Questions on a nanobody against a bacterial cupin

The target is a bacterial cupin: MKKITVKRLEDEELCKRGIFSWPIWEKEVSKFSWIYSEEEACYIVDGKATVTPLDGQHAISVSSGDYVVFPAGLECIWEIHEAIKKHFNFE

The starting nanobody, numbered sequentially along its chain like the target: QVQLQESGGGLVQPGGSLRLSCAASGSIFSNNIMGWYRQTPGNQRELVATITSGGSTKYADSLKGRFTISRENAENTVYLQMNSLKPEDTAIYYCKYSYLDPGGNQISYWGQGTQVTVSS

The two are predicted to dock like this:
């Protein structure tokens, strides 16, 4: 099962992991499909989106402060409601 | 398109050192991740180390302390300093360049690989 995980990490843990030195990605309000070829970890700096897996799992909401891991092989629909700014890394 | 030029591999005696380099050219994205992976015959390609354009590093646990990854962003080049080499480090070492495109797609490029052989 390709599960998305969402958590809130303490500021100390974010710094320890070097997350703010991860590259930035930004996207305006939009809707698009996405296939994850690799696991992606990200930290949402700003914005709001709904991610709907195509395998029948419940959609999740992501917003500022969320640490999210998208598993390899996940297919989903992203709907960005407020422009997203996120740090990302591949696992 | 991104092209990767690897160099620095070769034959070295146990206990020796090598420095691998990989230069990326072409349609470079400033927000990227570069790294080194290695592969032995019959096995999956395994992580050695990664470094983000912002300088955050990650290493395979088994290699901690012997290998150091670094990069020079002005030249889009990543380095792997390998010290205290052991026969078990013998492998093809691959450079990887990855990023998210404007559409959010995960894009990766791989080098052709450079052979490292640790043998007396």
């Amino acid at each position: 099962m390709k599960k998305i995980t969402v958590k809130r990490l303490e500021d100390e843990e974010l710094c320890k992991r070097g997350i703010f030195s991860w590259p930035i990605w930004e996207k305006e309000v939009s809707k698009f499909s996405w296939i994850y070829s690799e696991e992606e970890a990200c930290y949402i700096v700003d914005g709001k989106a709904t991610v709907t897996p195509l395998d029948g799992q419940h959609a999740i909401s992501v917003s500022s402060g969320d640490y999210v891991v998208f598993p390899a092989g996940l297919e989903c629909i992203w709907e960005i409601h407020e422009a997203i700014k996120k740090h990302f890394n591949f696992e | 398109q991104v092209q990767l030029q690897e160099s620095g591999g070769g034959l070295v005696q146990p206990g020796g050192s090598l420095r691998l380099s990989c230069a990326a050219s072409g349609s470079i994205f400033s927000n990227n991740i570069m790294g080194w992976y290695r592969q032995t015959p019959g096995n999956q390609r395994e992580l050695v180390a990664t470094i983000t354009s912002g300088g955050s590093t990650k290493y395979a646990d088994s290699l901690k302390g012997r290998f150091t990854i670094s990069r020079e962003n002005a030249e889009n080049t990543v380095y792997l300093q390998m010290n205290s080499l052991k026969p078990e480090d013998t492998a093809i070492y691959y450079c990887k360049y990855s990023y998210l495109d404007p559409g959010g797609n995960q894009i990766s490029y791989w080098g052709q690989g450079t052979q490292v052989t640790v043998s007396s």

All structures here are modelled, so every effect on binding is a prediction and not a measurement.

Is it fair to say that the nanobody's G54→R variant outperforms the starting design?

Prediction: No, it underperforms. In CDR2, G54 makes a backbone-to-backbone hydrogen bond with the target's S21. Arginine instead bonds to the backbone of target F20 and W22 and lies against S21 and W22. The new contacts apparently do not repay the loss of glycine's close fit here. The starting design stays the incumbent, the best so far.

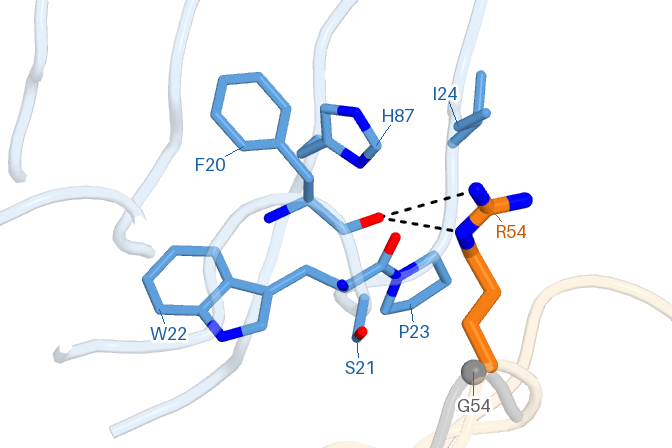
G54→R near target F20, S21 and W22, with the old residue gray, the new one orange and the target's residues blue. Dashes in these pictures mark polar contacts in a single prediction; the text follows the consensus of the predictions, so the two can differ.

Up, down or flat: binding after S98→N, Y99→R, L100→P and G104→L?

Prediction: Far down, with no reliable pose. These CDR3 swaps disturb S98's contact with target F90, L100's seat among the target aromatics W25, W34, F88 and F90, and G104's backbone bond to W34; Y99 is peripheral. Proline may distort the loop, but no single swap can be blamed.

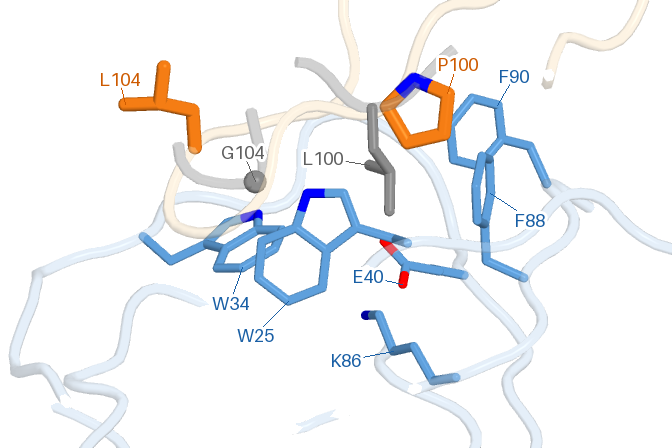
L100→P and G104→L laid onto the earlier pose, near target W25, W34, F88 and F90.

What is the call on N32→R, G55→P, Y99→S and L100→I: keep, cut or indifferent?

Prediction: Cut; binding worsens and the pose becomes uncertain. N32 in CDR1, G55 in CDR2 and Y99 only graze the target, whereas L100 is closely packed. Isoleucine branches nearer the backbone and may fit differently, though the other swaps could matter as much.

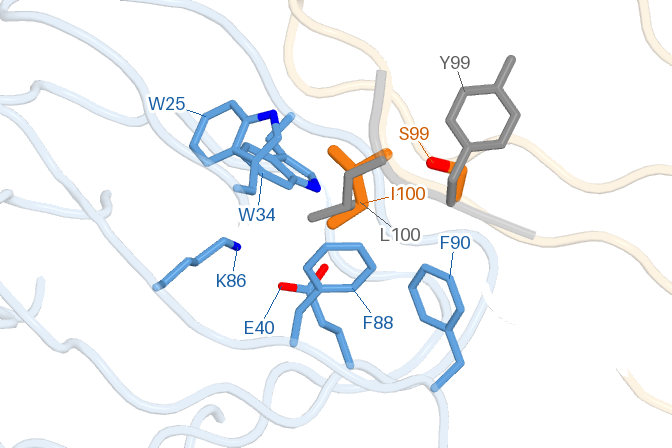
L100→I and Y99→S near target W25, W34, F88 and F90.

Does L100→S leave binding intact?

Prediction: No, it impairs it badly, and the model cannot settle on a pose. Small, polar serine offers little of leucine's greasy surface to the four target aromatics, and this version of the loop seems to depend on that packing.

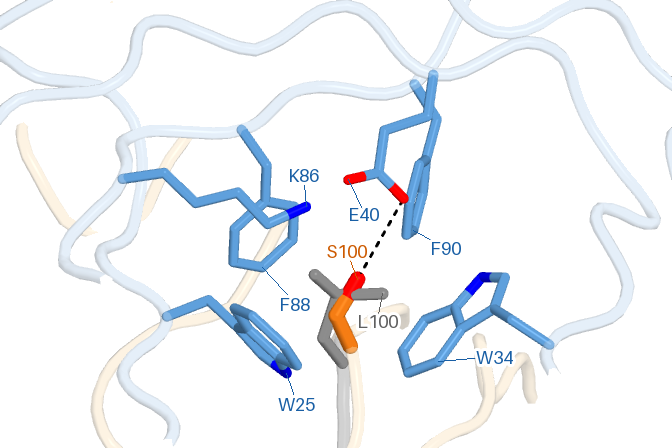
L100→S among target W25, W34, F88 and F90.

Would the L100→Y variant bind more weakly than the incumbent, or more strongly?

Prediction: Much more weakly, most likely, with no dependable pose. An aromatic ring might seem suited to the target's aromatic cluster, but tyrosine is longer and more rigid than leucine and may not fit the space.

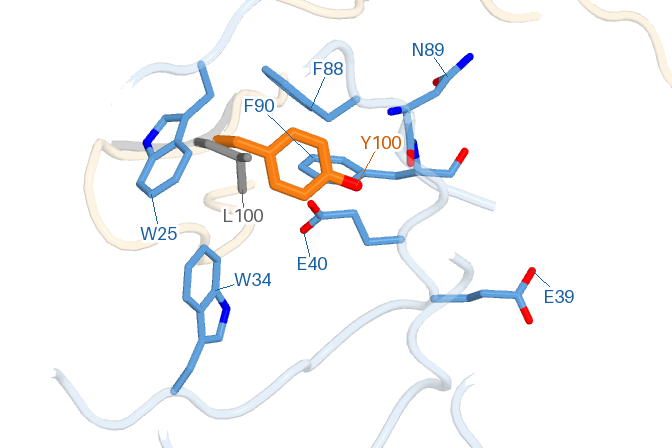
L100→Y laid onto the earlier pose, near target W25, W34, F88 and F90.

What does G54→A do to affinity?

Prediction: Lowers it sharply, and no convincing pose remains. One methyl group is added where glycine bonds to the backbone of target S21. With arginine also losing, the inference is that this CDR2, as it stands, benefits from glycine's flexibility or small size.

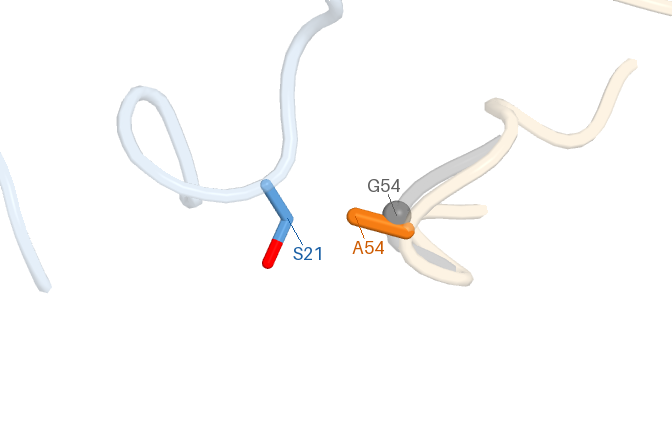
G54→A beside target S21.

Is it fair to say that the N31→E variant outperforms the incumbent?

Prediction: Yes, it does. In CDR1, N31 rests on target P23 and hydrogen-bonds to the backbone of I24. Glutamate keeps both contacts and also packs against I24. No salt bridge appears, so its extra reach is a plausible reason. This variant becomes the incumbent.

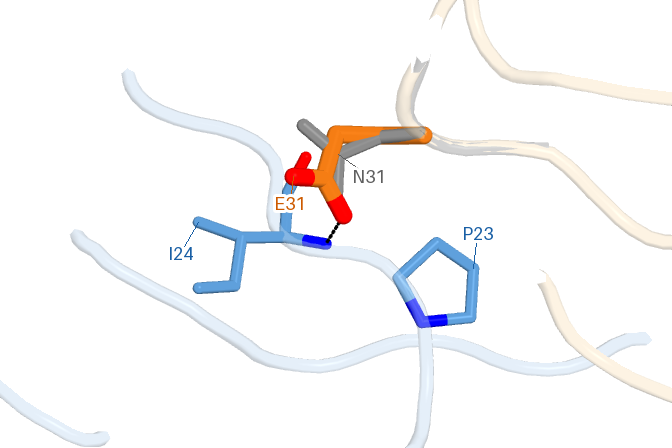
N31→E beside target P23 and I24.

Up, down or flat: binding after L100→S, now with E31 in place?

Prediction: Far down. This time there is a pose to read. Serine still touches target W34 and F88 and makes a hydrogen bond to E40, but loses leucine's packing with W25, E40 and F90. In this setting, one polar bond seems a poor trade for that buried surface.

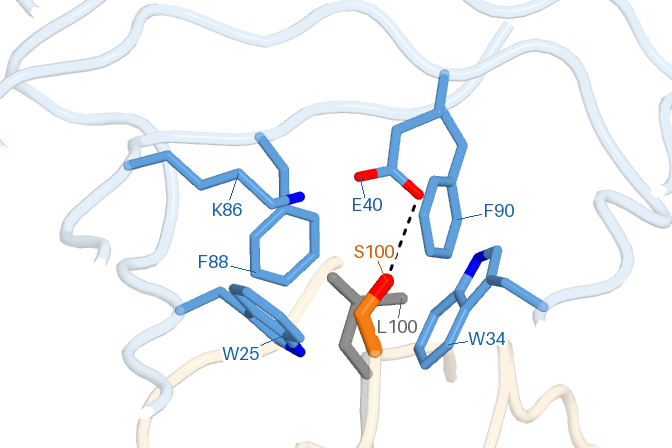
L100→S near target W25, W34, E40, F88 and F90.

Keep, cut or indifferent on T52→Q?

Prediction: Cut; binding worsens greatly and no trustworthy pose emerges. In CDR2, T52 bonds to the backbone of target S21 while nestling against W22 and P23. Glutamine can also donate a hydrogen bond, but is probably too long for so close an approach.

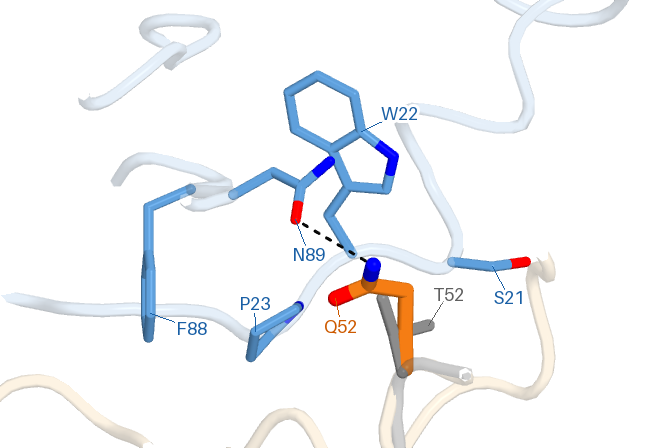
T52→Q near target S21, W22 and P23.

Does the combination E31→M, T52→R, L100→F and D101→R leave binding intact?

Prediction: No, it impairs it severely, leaving the pose unresolved. Methionine cannot copy E31's side-chain hydrogen bonding, arginine and phenylalanine add bulk at two close contacts, and the charge reverses at D101, whose backbone bonds to target W25. Their separate effects are unknown.

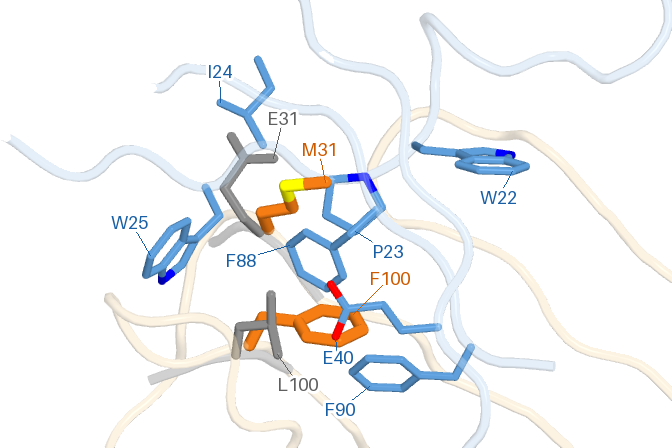
E31→M and L100→F laid onto the earlier pose, near target P23, I24, W25, F88 and F90.

Would a variant with G54→R, S56→A, S98→A and L100→S bind more weakly or more strongly?

Prediction: More strongly, most likely, and it becomes the incumbent. R54 trades glycine's hydrogen bonds with target S21 for packing. A56 and A98 keep the serines' contacts with target S21 and F90, respectively, and S100 again touches W34 and F88 and bonds to E40.

Elsewhere in CDR3, P102 now lies against target W25 and bonds through its backbone to K27, and N105 bonds to W34. The bonds from binder D101 to target W25 and from binder S108 to target E38 disappear. G54→R and L100→S each lose alone, so context matters. A resettled CDR3 may be the reason, but no one swap can take the credit.

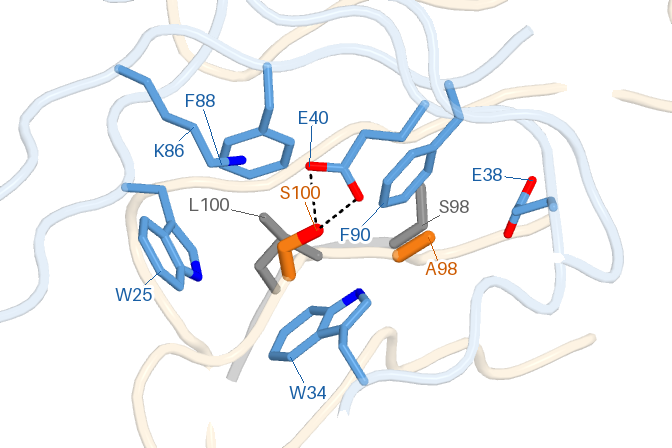
L100→S and S98→A near target W25, W34, E40, F88 and F90.

What does A98→V do to affinity?

Prediction: Lowers it steeply, with no credible pose. A98 sits against the target's F90. Serine and alanine are both accommodated here, so valine's branched side chain probably needs more room than there is.

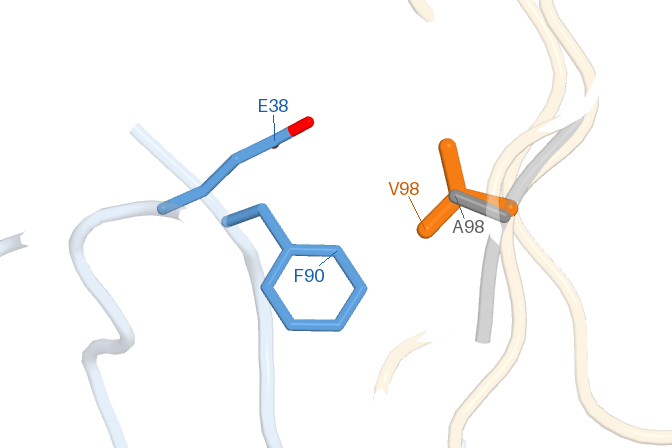
A98→V near target E38 and F90.

Is it fair to say that N32→G, I33→K, P102→R and N105→P together outperform the incumbent?

Prediction: No, they fall far short, and the pose is unreliable. N32 is marginal, but I33 in CDR1 packs against target P23, F88, N89 and F90, a largely nonpolar patch ill suited to lysine's charge. P102's ring against target W25 and N105's bond to W34 are also given up. Any of these could contribute.

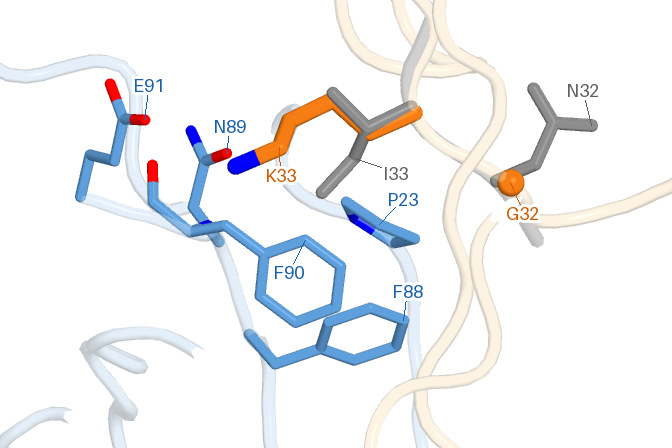
I33→K and N32→G laid onto the earlier pose, near target P23, F88, N89 and F90.

Up, down or flat: binding after T52→P, A56→V, Y99→I and D101→K?

Prediction: Far down, without a well-defined pose. Proline removes the hydroxyl that T52 can offer target S21, and valine enlarges A56 beside the same residue. Y99 and D101 make only glancing contact, so CDR2 is a suspect, though this step cannot isolate it.

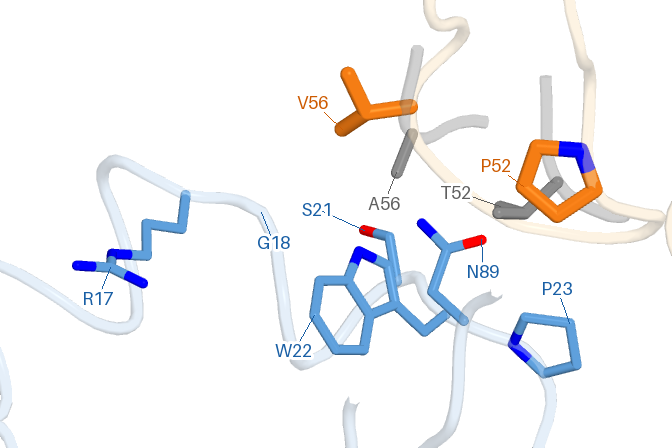
T52→P and A56→V near target S21, W22 and P23.

Keep, cut or indifferent on G104→S?

Prediction: Keep; binding improves, giving a new incumbent. Position 104 only brushes target W34, before and after. The gains lie nearby in CDR3, where S100 bonds to target W25 and P102 packs against K27. Serine is less flexible than glycine and may steady the loop.

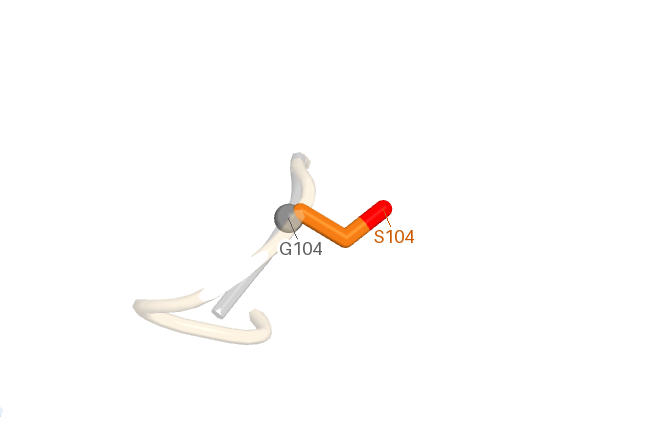
G104→S, with no target residue close enough to be drawn.

Does the reversal E31→N leave binding intact?

Prediction: No, it impairs it heavily, and no clear pose is found. The shorter side chain may lose glutamate's packing against target I24. This agrees with the earlier gain, though the contacts do not explain so large a drop, since the starting design docks with asparagine.

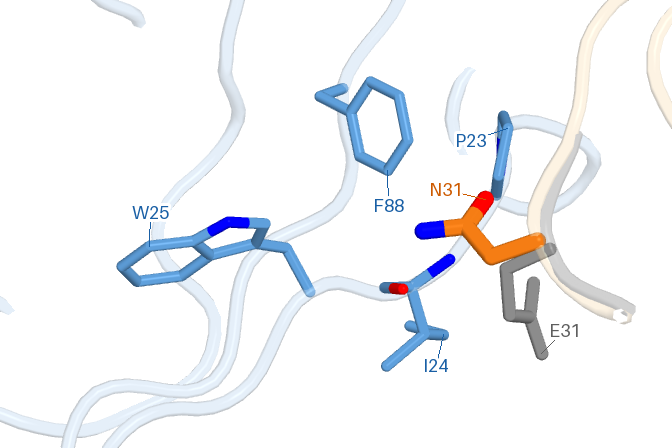
E31→N laid onto the earlier pose, near target P23 and I24.

Would the D101→W variant bind more weakly or more strongly?

Prediction: Much more weakly, most likely. Like aspartate, tryptophan scarcely reaches target W25 and W34. Binder T52 gains contact with target W22, and binder N105 a bond to the backbone of I35, but S100 loses its bond to W25 and P102 both its contacts with K27. The large ring seems to unsettle the loop.

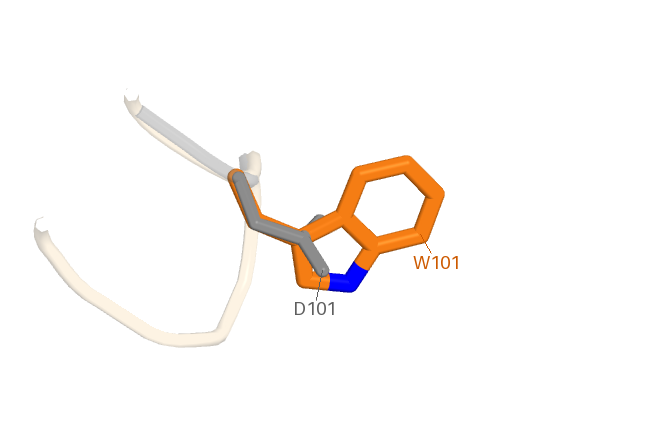
D101→W, with no target residue near enough to appear.

What does K96→D do to affinity?

Prediction: Lowers it greatly, and the pose is no longer dependable. At the base of CDR3, K96 forms a salt bridge with target E38. Aspartate would put two negative charges near each other, probably turning attraction into repulsion.

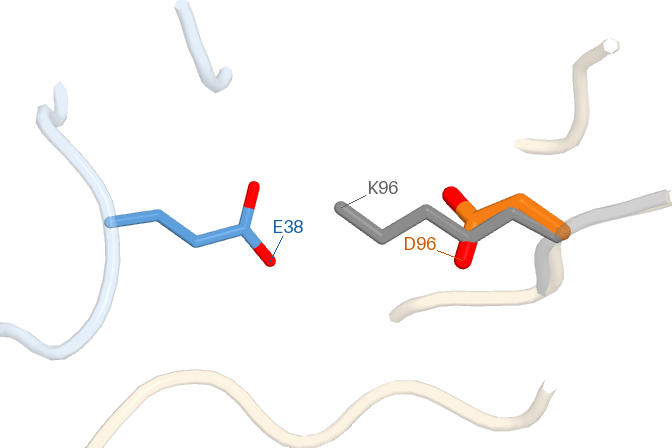
K96→D laid onto the earlier pose, near target E38.

Is it fair to say that the N105→Y variant outperforms the incumbent?

Prediction: No, it underperforms by a wide margin. N105 bonds to target W34 and packs against W34 and I35, whereas tyrosine only skims W34. Binder T52 picks up target W22, but S100's bond to W25 and P102's packing with K27 are lost. A compact amide seems to suit this strand better than a large ring.

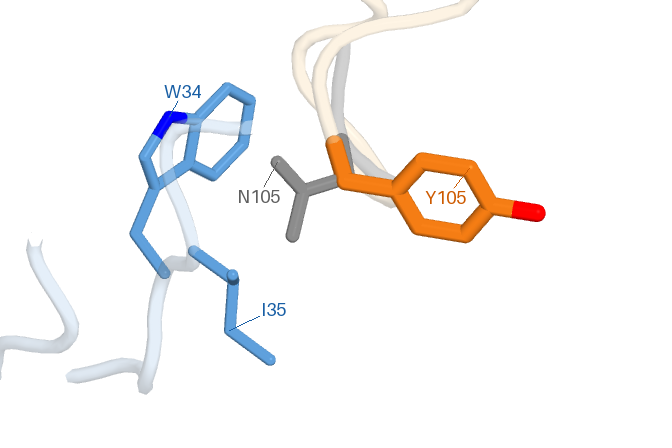
N105→Y beside target W34 and I35.

Which design comes out best?

Prediction: The one carrying N31→E, G54→R, S56→A, S98→A, L100→S and G104→S. It has a confidently modelled interface and is expected to bind far better than the start.

Its sequence: QVQLQESGGGLVQPGGSLRLSCAASGSIFSENIMGWYRQTPGNQRELVATITSRGATKYADSLKGRFTISRENAENTVYLQMNSLKPEDTAIYYCKYAYSDPGSNQISYWGQGTQVTVSS

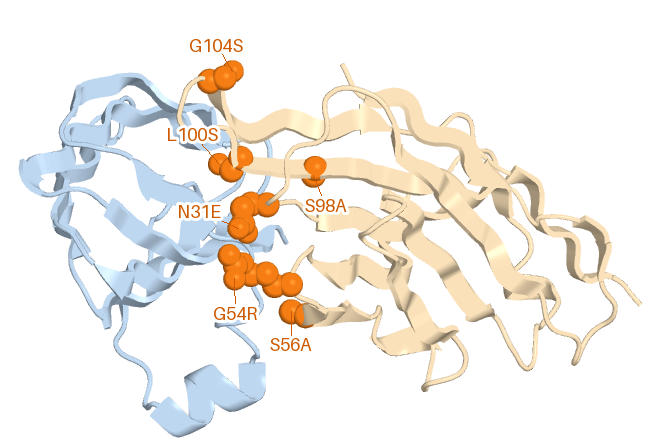
The final complex, with the target pale blue, the binder pale orange and the side chains that differ from the start as orange spheres.

What does this target want from a binder?

The predictions favor close-fitting side chains around its aromatic strands. Binder E31 reaches target P23 and I24, nonpolar I33 covers P23 and F88 to F90, and short, polar T52 bonds to the backbone of S21. In CDR3, they favor a small residue at 98 against target F90, P102 against W25 and K27, an amide at 105 for W34, and serine at 104. Binder Q106 hydrogen-bonds to target S37, E38 and E40, while positive K96 and K58 pair with target E38 and E91. Q106 and K58 are never varied, so their value is inferred from contacts alone.

Positions 54 and 100 depend on their surroundings: glycine and leucine are favored in the starting loops, while arginine and serine come out ahead only when introduced together with A56 and A98. The predictions argue against extra bulk at 52 or 98, large aromatics at 100, 101 or 105, asparagine at 31 and a negative charge at 96.